Client: The target is an HTH LytTR-type domain-containing protein from Runella.

Target sequence: MNALSHLPNSGNYLVLLRGRLRLRIADIVRLEADRNYTRFVLADGRALLMARTLGSFEKELSSIFFRANKSVLVNRLYIKVFAKDWLEMMDGFGVAVARRRKI

Starting minibinder: MEVRRVREEPRRVGREEVTIRIEILIREGEPVEVRVFIEEPEGPVGVMEGPVDSEEEARREAREFIDAVKRQIERARRERQ

Modelled complex:
């Protein structure tokens, strides 16, 4: 299934603040937790800080983004290498992938 | 429902100015929400909205967020070069 086929109202956009801010999904490389804030890392090198938790964005973006660990949500479109315990983004950024807990 | 705008003047961070807009939403005489929008000429760099119980809380939350955005601007500037 194509991740974009299930975006209900935004299509290719993440719509924030009741329409006051719209971000193209393709322009968002990853989201990083910063305490209770979330940092958006954008494809043009800019960063945007939002006063919402990473988990609140994960639910909205789950079809296209992958929650690699507690602190990072990555855009699947920008993953270069996906391994068992880590991944590498196309810009060279390395991300640990959280291990499953043993029963 | 009323919106009272509290606005800080443009500030320099390094060589660039940012625009900071603070809004406090008041319902039936009571502050209920703060909103902060921080923007560089190239686009937004910080956005906050959230409930508050007093104007003092609204201003404290806004200041903390503005300080966080200033740190991010300085970090991002170093990384872009």
């Amino acid at each position: 299934m194509n991740a974009l086929s299930h975006l209900p109202n935004s299509g290719n956009y993440l719509v924030l603040l009741r329409g006051r801010l719209r971000l193209r999904i393709a322009d968002i490389v990853r989201l990083e937790a910063d305490r209770n804030y979330t940092r958006f890392v954008l494809a043009d090198g800019r960063a945007l800080l939002m006063a919402r938790t990473l988990g609140s964005f994960e639910k909205e973006l789950s079809s296209i983004f992958f929650r690699a660990n507690k602190s990072v949500l990555v855009n699947r479109l920008y993953i270069k290498v996906f391994a068992k315990d880590w991944l590498e983004m196309m810009d060279g950024f390395g991300v640990a992938v959280a291990r499953r807990r043993k029963i | 429902m009323e919106v009272r705008r509290v606005r800080e003047e443009p500030r320099r961070v390094g060589r660039e100015e940012v625009t900071i807009r603070i809004e406090i939403l008041i319902r039936e005489g009571e502050p209920v929400e703060v909103r902060v929008f921080i923007e560089e000429p190239e686009g937004p760099v910080g956005v906050m909205e959230g409930p508050v119980d007093s104007e003092e809380e609204a201003r404290r939350e806004a200041r903390e967020f503005i300080d966080a955005v200033k740190r991010q601007i300085e970090r991002a500037r170093r990384e872009r070069q």

Consultant: All structures and binding effects here are computed, and only experiments could confirm them.

Client: What happens to the binder with Glu23→Asp, Pro44→Phe and Glu49→Trp?

Consultant: It ranks worse, so the starting design remains our reference. In strand 4, Phe44 rests against target Arg39, Ala47 and Leu49, where proline only grazed the surface. Trp49 keeps glutamate's contact with target Leu17 and adds Arg18 and Arg20, while Asp23 in strand 2 loses a faint touch on Arg20. Extra contact brings no gain, though no single mutation can be blamed.

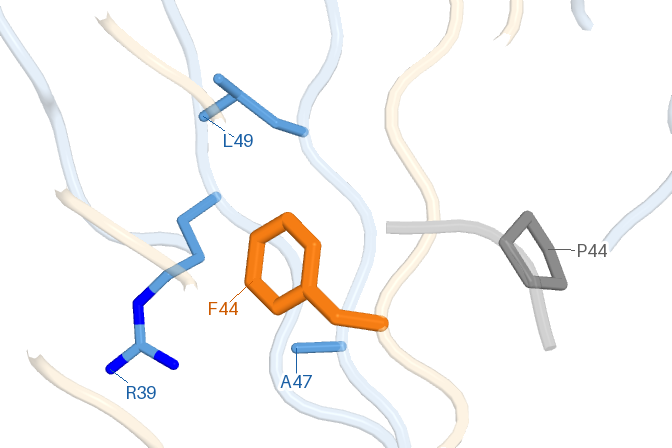
Pro44→Phe near target Arg39, Ala47 and Leu49, with the old side chain gray, the new one orange and target residues blue. Only one of the repeated predictions is pictured each time, with dashes for its possible hydrogen bonds; the description keeps to bonds found in a majority of the models.

Client: How about Met48→Ile, Phe65→Trp and Gln72→Phe?

Consultant: These are predicted to be very damaging, leaving no reliable bound arrangement. In the reference, strand residue Met48 touches target Ala51. From the helix, Phe65 contacts target Tyr37, Leu49 and Ala51, and Gln72 hydrogen-bonds to the Ala47 backbone. Larger rings may crowd this patch, and phenylalanine cannot make that bond.

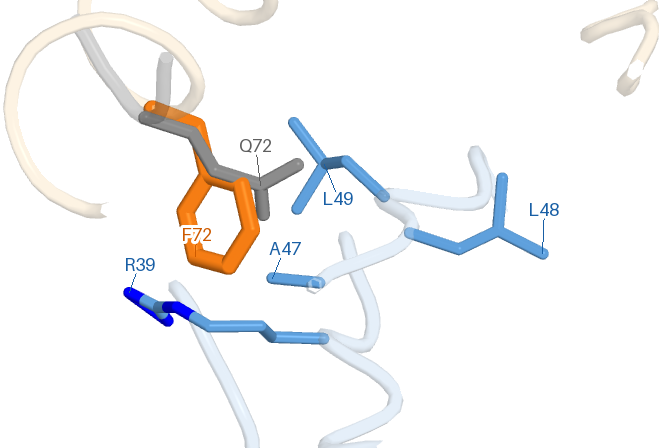
Gln72→Phe overlaid on the reference pose, near target Arg39, Ala47 and Leu49.

Client: What does Glu64→Lys do?

Consultant: It is predicted to be tolerated, ranking about level, and is not kept. Either side chain at this helix position only brushes target Tyr37, so its charge seems to matter little. Elsewhere, binder Arg21 comes near the similarly charged target Arg20.

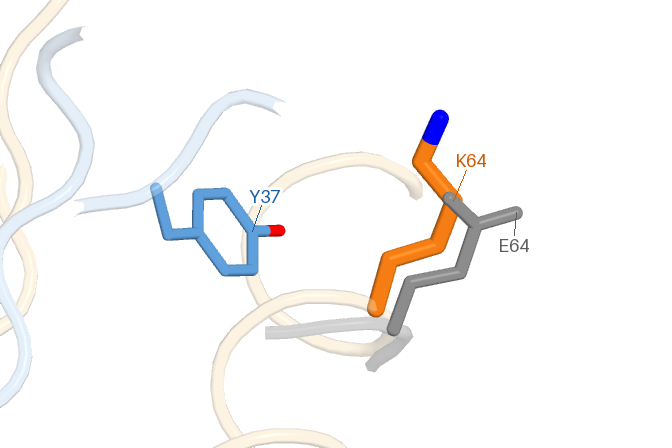
Glu64→Lys beside target Tyr37.

Client: And Leu25→Ile?

Consultant: That ranks better and becomes the reference. Neither side chain at this strand 2 position has lasting contact with the target, but binder Glu49 gains a hydrogen bond to the backbone of target Leu17. Isoleucine branches close to the backbone and favors strands, so it may help indirectly by settling the binder's sheet.

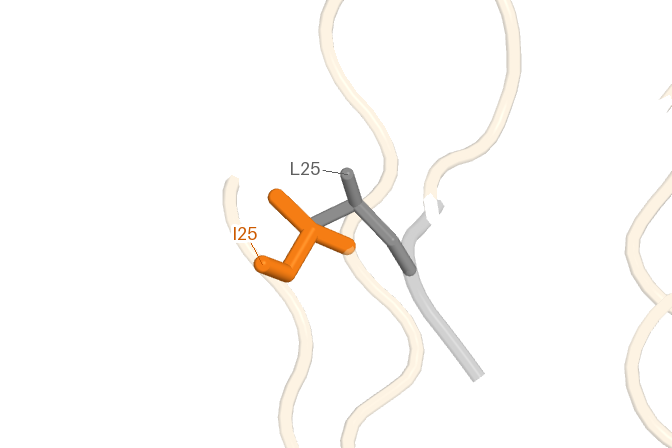
Leu25→Ile, with no target residue close enough to draw.

Client: What about Glu8→Val, Arg21→Lys and Ile73→Val?

Consultant: The set ranks far worse, and the binder shifts on the target. Lys21 in strand 2 no longer sits by target Arg20, which ought to ease repulsion. Positions 8, in strand 1, and 73, in the helix, make no stable target contact before or after. The contacts don't explain the drop.

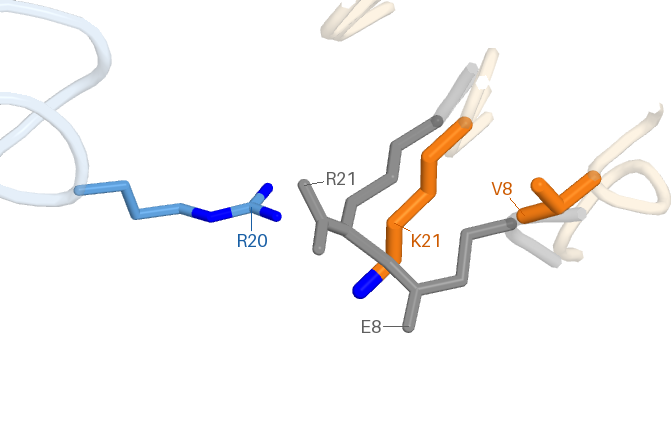
Arg21→Lys and Glu8→Val, with target Arg20.

Client: Suppose the only mutation is Glu8→Asp?

Consultant: The ranking is essentially unchanged, and the reference stays. Both acids lack a lasting target partner, so shortening the side chain while keeping its charge appears harmless.

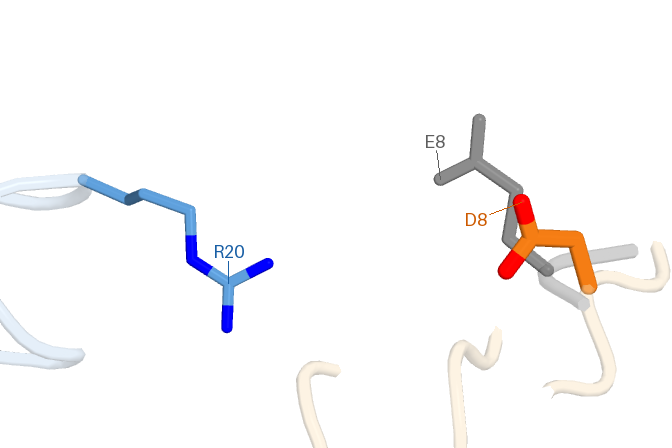
Glu8→Asp, with target Arg20.

Client: How do Ala68→Gln, Arg71→Ile and Gln72→Glu fare in the helix?

Consultant: Together they are predicted to be severely damaging, with no dependable docking. Ala68 lay against target Tyr37, Gln72 against target Arg39, and Arg71 near target Arg35. Removing a positive charge and adding an acid look sensible beside arginines, but glutamine may not fit where alanine did. The effects can't be separated.

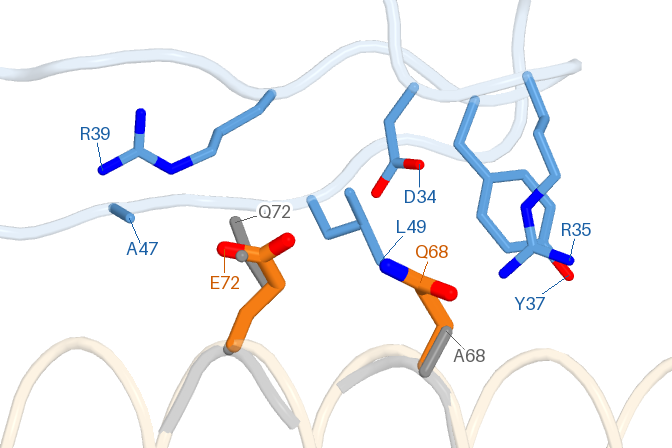
Gln72→Glu and Ala68→Gln overlaid on the reference pose, near target Tyr37 and Arg39.

Client: What about Glu49→Ile alone?

Consultant: It ranks far worse, and no convincing complex emerges. From strand 4, Glu49 both leans on target Leu17 and hydrogen-bonds to its backbone. Isoleucine offers hydrophobic surface but no side-chain hydrogen bond, suggesting that the polar link matters.

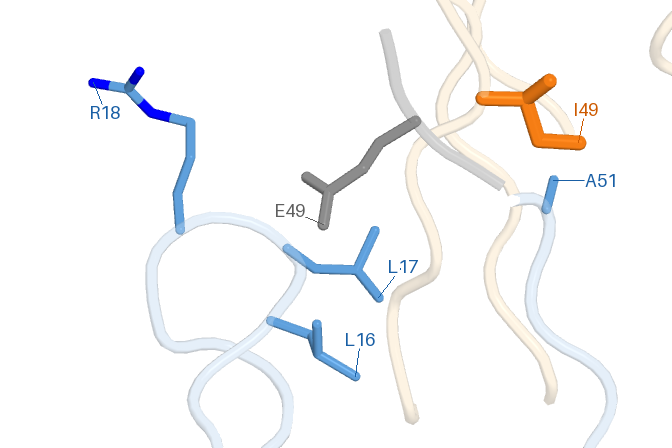
Glu49→Ile overlaid on the reference pose, near target Leu17 and Arg18.

Client: What comes of Glu42→Trp, Val45→Met and Val69→Ile?

Consultant: This round ranks worse. Trp42, in a loop, lies against target Arg46, which glutamate hardly reached. Met45 preserves the strand's backbone pairing with target Leu49, and helix residue Ile69 still touches that leucine. However, binder Glu23 loses a salt bridge to target Arg20, which may outweigh the added contact.

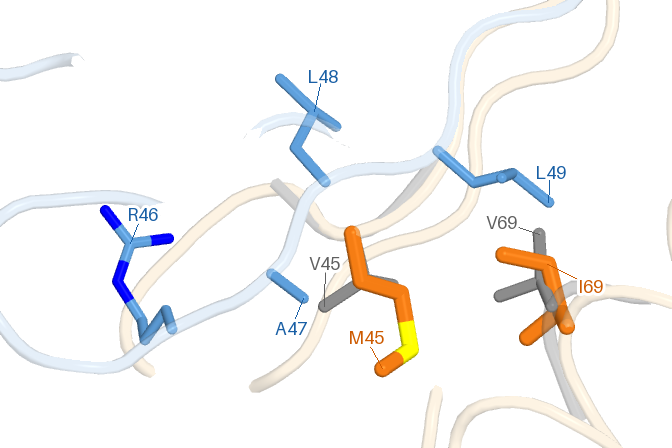
Val45→Met and Val69→Ile near target Arg46 and Leu49.

Client: And Glu42→Arg, Met48→Tyr and Val69→Ile?

Consultant: The combination is predicted to be highly damaging. Tyr48 reaches target Tyr37 as well as Ala51, and Ile69 stays on target Leu49, but Arg42 puts a positive charge against target Arg46. Binder Pro44 loses its backbone hydrogen bond with Arg46, and binder Glu49 loses its bond to Leu17. Repulsion or added bulk could be disturbing both ends of the strand.

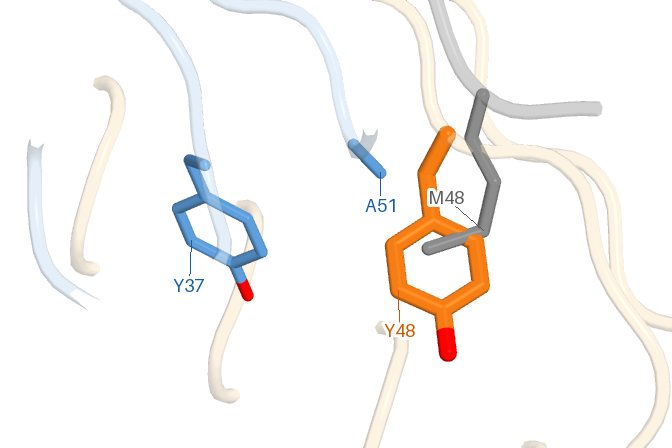
Met48→Tyr near target Tyr37 and Ala51.

Client: How does Glu49→Leu compare?

Consultant: It ranks far below the reference, with no trustworthy placement on the target. Leucine branches differently from isoleucine, yet neither can hydrogen-bond to the backbone of target Leu17. That points toward the missing carboxylate more than any particular shape.

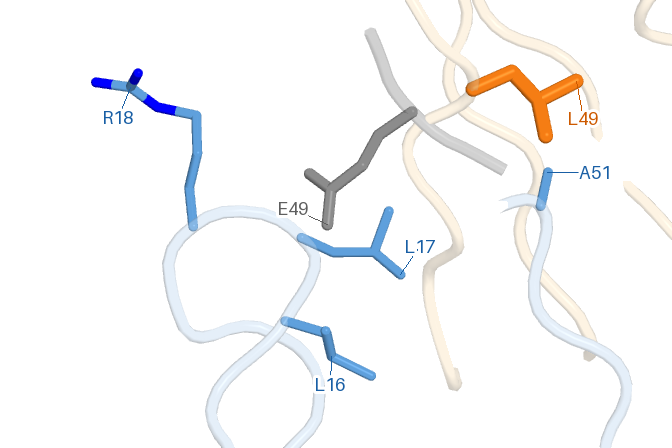
Glu49→Leu overlaid on the reference pose, near target Leu17 and Arg18.

Client: What about Phe37→Leu, Glu42→Ser and Gln72→Met?

Consultant: These are predicted to be advantageous, and all enter the reference. Helix residue Met72 contacts target Arg39, Ala47 and Leu49, whereas Gln72 in the outgoing reference met only Arg39. A flexible, nonpolar chain plausibly suits that patch. In strand 3, Leu37 maintains contact with target Leu17, and binder Arg35 now joins it. Ser42, like glutamate, only skims target Arg46. The credit belongs to the set.

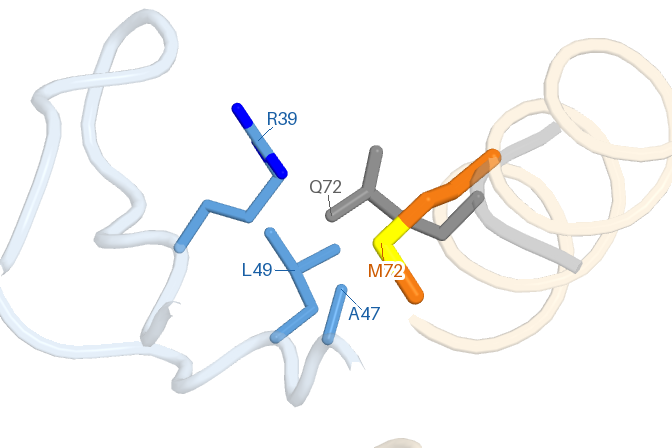
Gln72→Met near target Arg39, Ala47 and Leu49.

Client: What is the effect of Met48→Val?

Consultant: It ranks worse. Valine still touches target Ala51 from strand 4, so the contacts give no clear cause. Methionine's longer, unbranched chain may simply fit the space better.

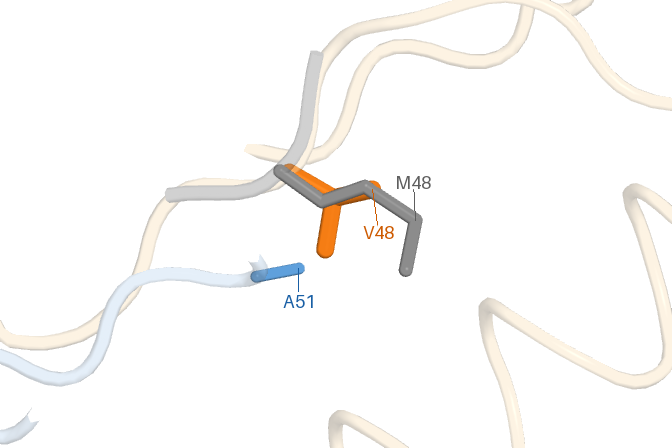
Met48→Val beside target Ala51.

Client: And Leu37→Val, Glu49→Lys and Glu64→Asp?

Consultant: They are predicted to be damaging. The shorter Val37 scarcely reaches target Leu17, and Lys49 touches that residue without the hydrogen bond. Asp64 stays marginal to target Tyr37. Elsewhere in the binder, Glu33 loses its salt bridge to target Arg18, Arg35 leaves target Leu17, and Phe65 leaves target Met50. A loosened hold around Leu17 is a plausible cause.

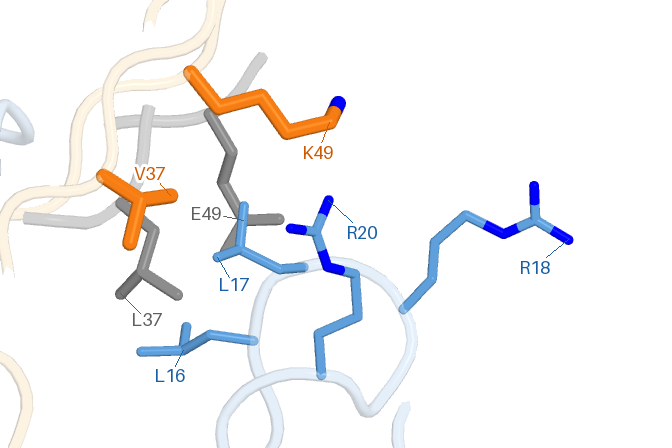
Glu49→Lys and Leu37→Val near target Leu17, Arg18 and Arg20.

Client: What does Glu33→Gln do by itself?

Consultant: It is predicted to be tolerated, with no real change in rank, so we keep Glu33. The neutral amide in strand 3 gives up the salt bridge to target Arg18. That pairing seems dispensable, perhaps because water competes for it.

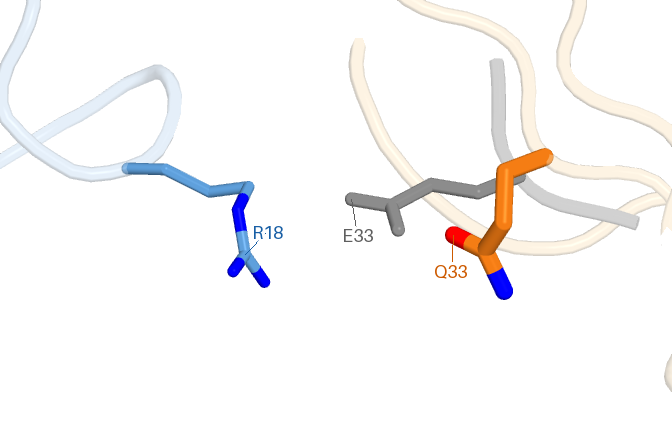
Glu33→Gln near target Arg18.

Client: How about Arg21→Tyr, Val47→Leu and Met48→Val?

Consultant: That variant ranks much worse. In strand 4, Leu47 retains backbone pairing with target Leu49 and Ala51 and adds Leu16 to its Leu17 and Met50 contacts. Val48 stays on Ala51, while Tyr21 leaves target Arg20. Binder Glu49 loses its hydrogen bond, and binder Phe65 loses target Met50 and Ala51. Val48 is already unfavorable alone, and the bulkier Leu47 may also wedge the surfaces apart.

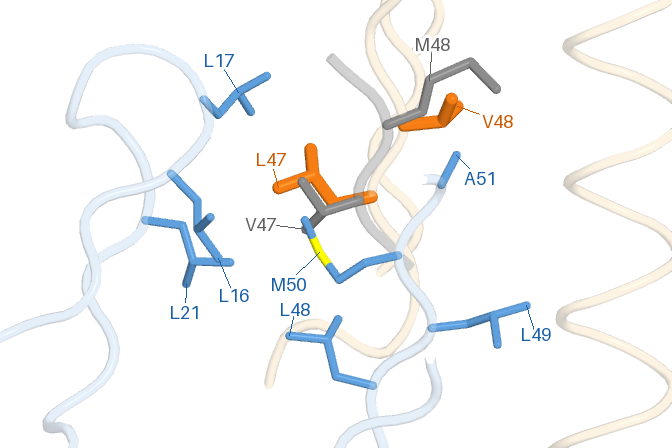
Val47→Leu and Met48→Val near target Leu16, Leu17, Met50 and Ala51.

Client: What happens with Arg21→Glu, Glu33→Asp and Glu49→Met?

Consultant: The result ranks worse. Glu21 turns a like-charge encounter with target Arg20 into a salt bridge, while Asp33 loses the bridge to target Arg18. Met49 touches target Leu17 without hydrogen-bonding to it. Since the Arg18 bridge looked dispensable, position 49 is the likeliest culprit.

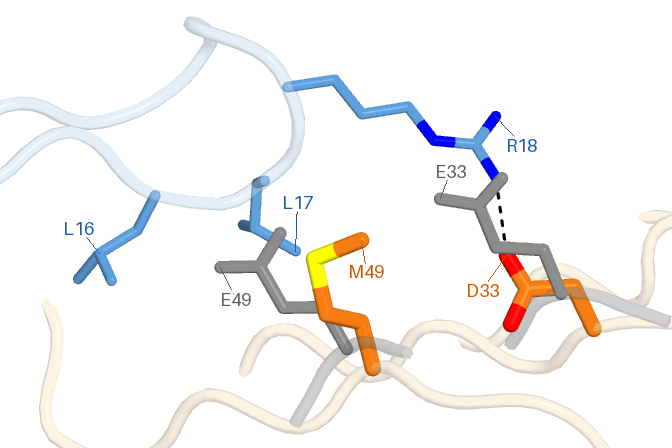
Glu49→Met and Glu33→Asp near target Leu17 and Arg18.

Client: And Glu64→Ile, Phe65→Leu and Ala68→Glu?

Consultant: These helix mutations are predicted to be very damaging, and no credible binding mode remains. Phe65 spanned target Tyr37, Leu49, Met50 and Ala51, Ala68 sat against Tyr37, and Glu64 was peripheral. Leucine may underfill the ring's space, and glutamate may force bulk and charge against the tyrosine.

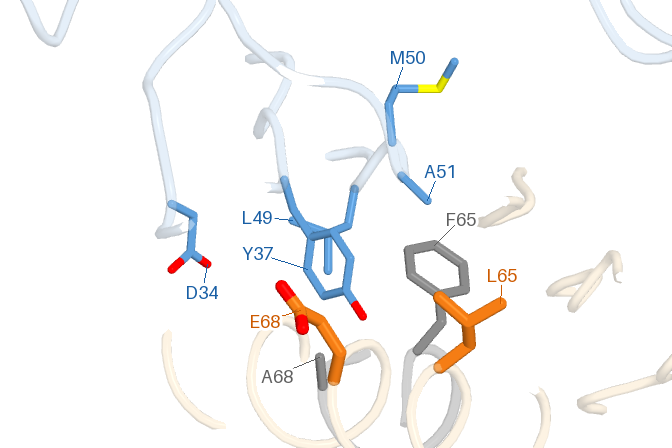
Phe65→Leu and Ala68→Glu overlaid on the reference pose, near target Tyr37, Leu49 and Met50.

Client: Which design comes out on top?

Consultant: The reference carrying Leu25→Ile, Phe37→Leu, Glu42→Ser and Gln72→Met. It ranks better than the start, and its interface is predicted with confidence.

Final sequence: MEVRRVREEPRRVGREEVTIRIEIIIREGEPVEVRVLIEEPSGPVGVMEGPVDSEEEARREAREFIDAVKRMIERARRERQ

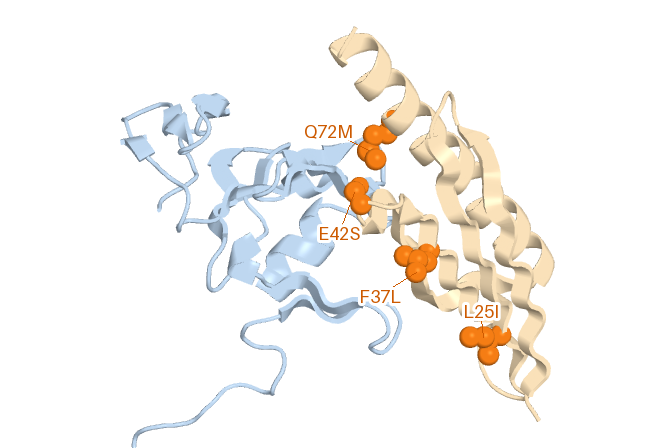
The final complex, with the target pale blue, the binder pale orange and side chains that differ from the start as orange spheres.

Client: So what does this target want from a binder?

Consultant: The predictions favor a strand that pairs backbones with the target, through binder Val45 and Val47 onto target Leu49 and Ala51, with Met48 preferred over valine alongside. At target Leu17 they favor binder Glu49, for its hydrogen bond, and a nonpolar residue as long as Leu37. Away from the interface, strand-friendly Ile25 appears to help.

On the binder's helix, they favor aromatic Phe65, small Ala68, and nonpolar Val69 and Met72, covering the patch around target Tyr37, Ala47 and Leu49. These preferences are less certain, because those positions only changed in groups.

Above all, the predictions argue against hydrophobic replacements for binder Glu49, and more tentatively against extra bulk at 47, 65 or 68 and a positive charge facing target Arg46. Charges at binder positions 33 and 64 seem to matter little, and added contact is a poor trade when existing hydrogen bonds are lost.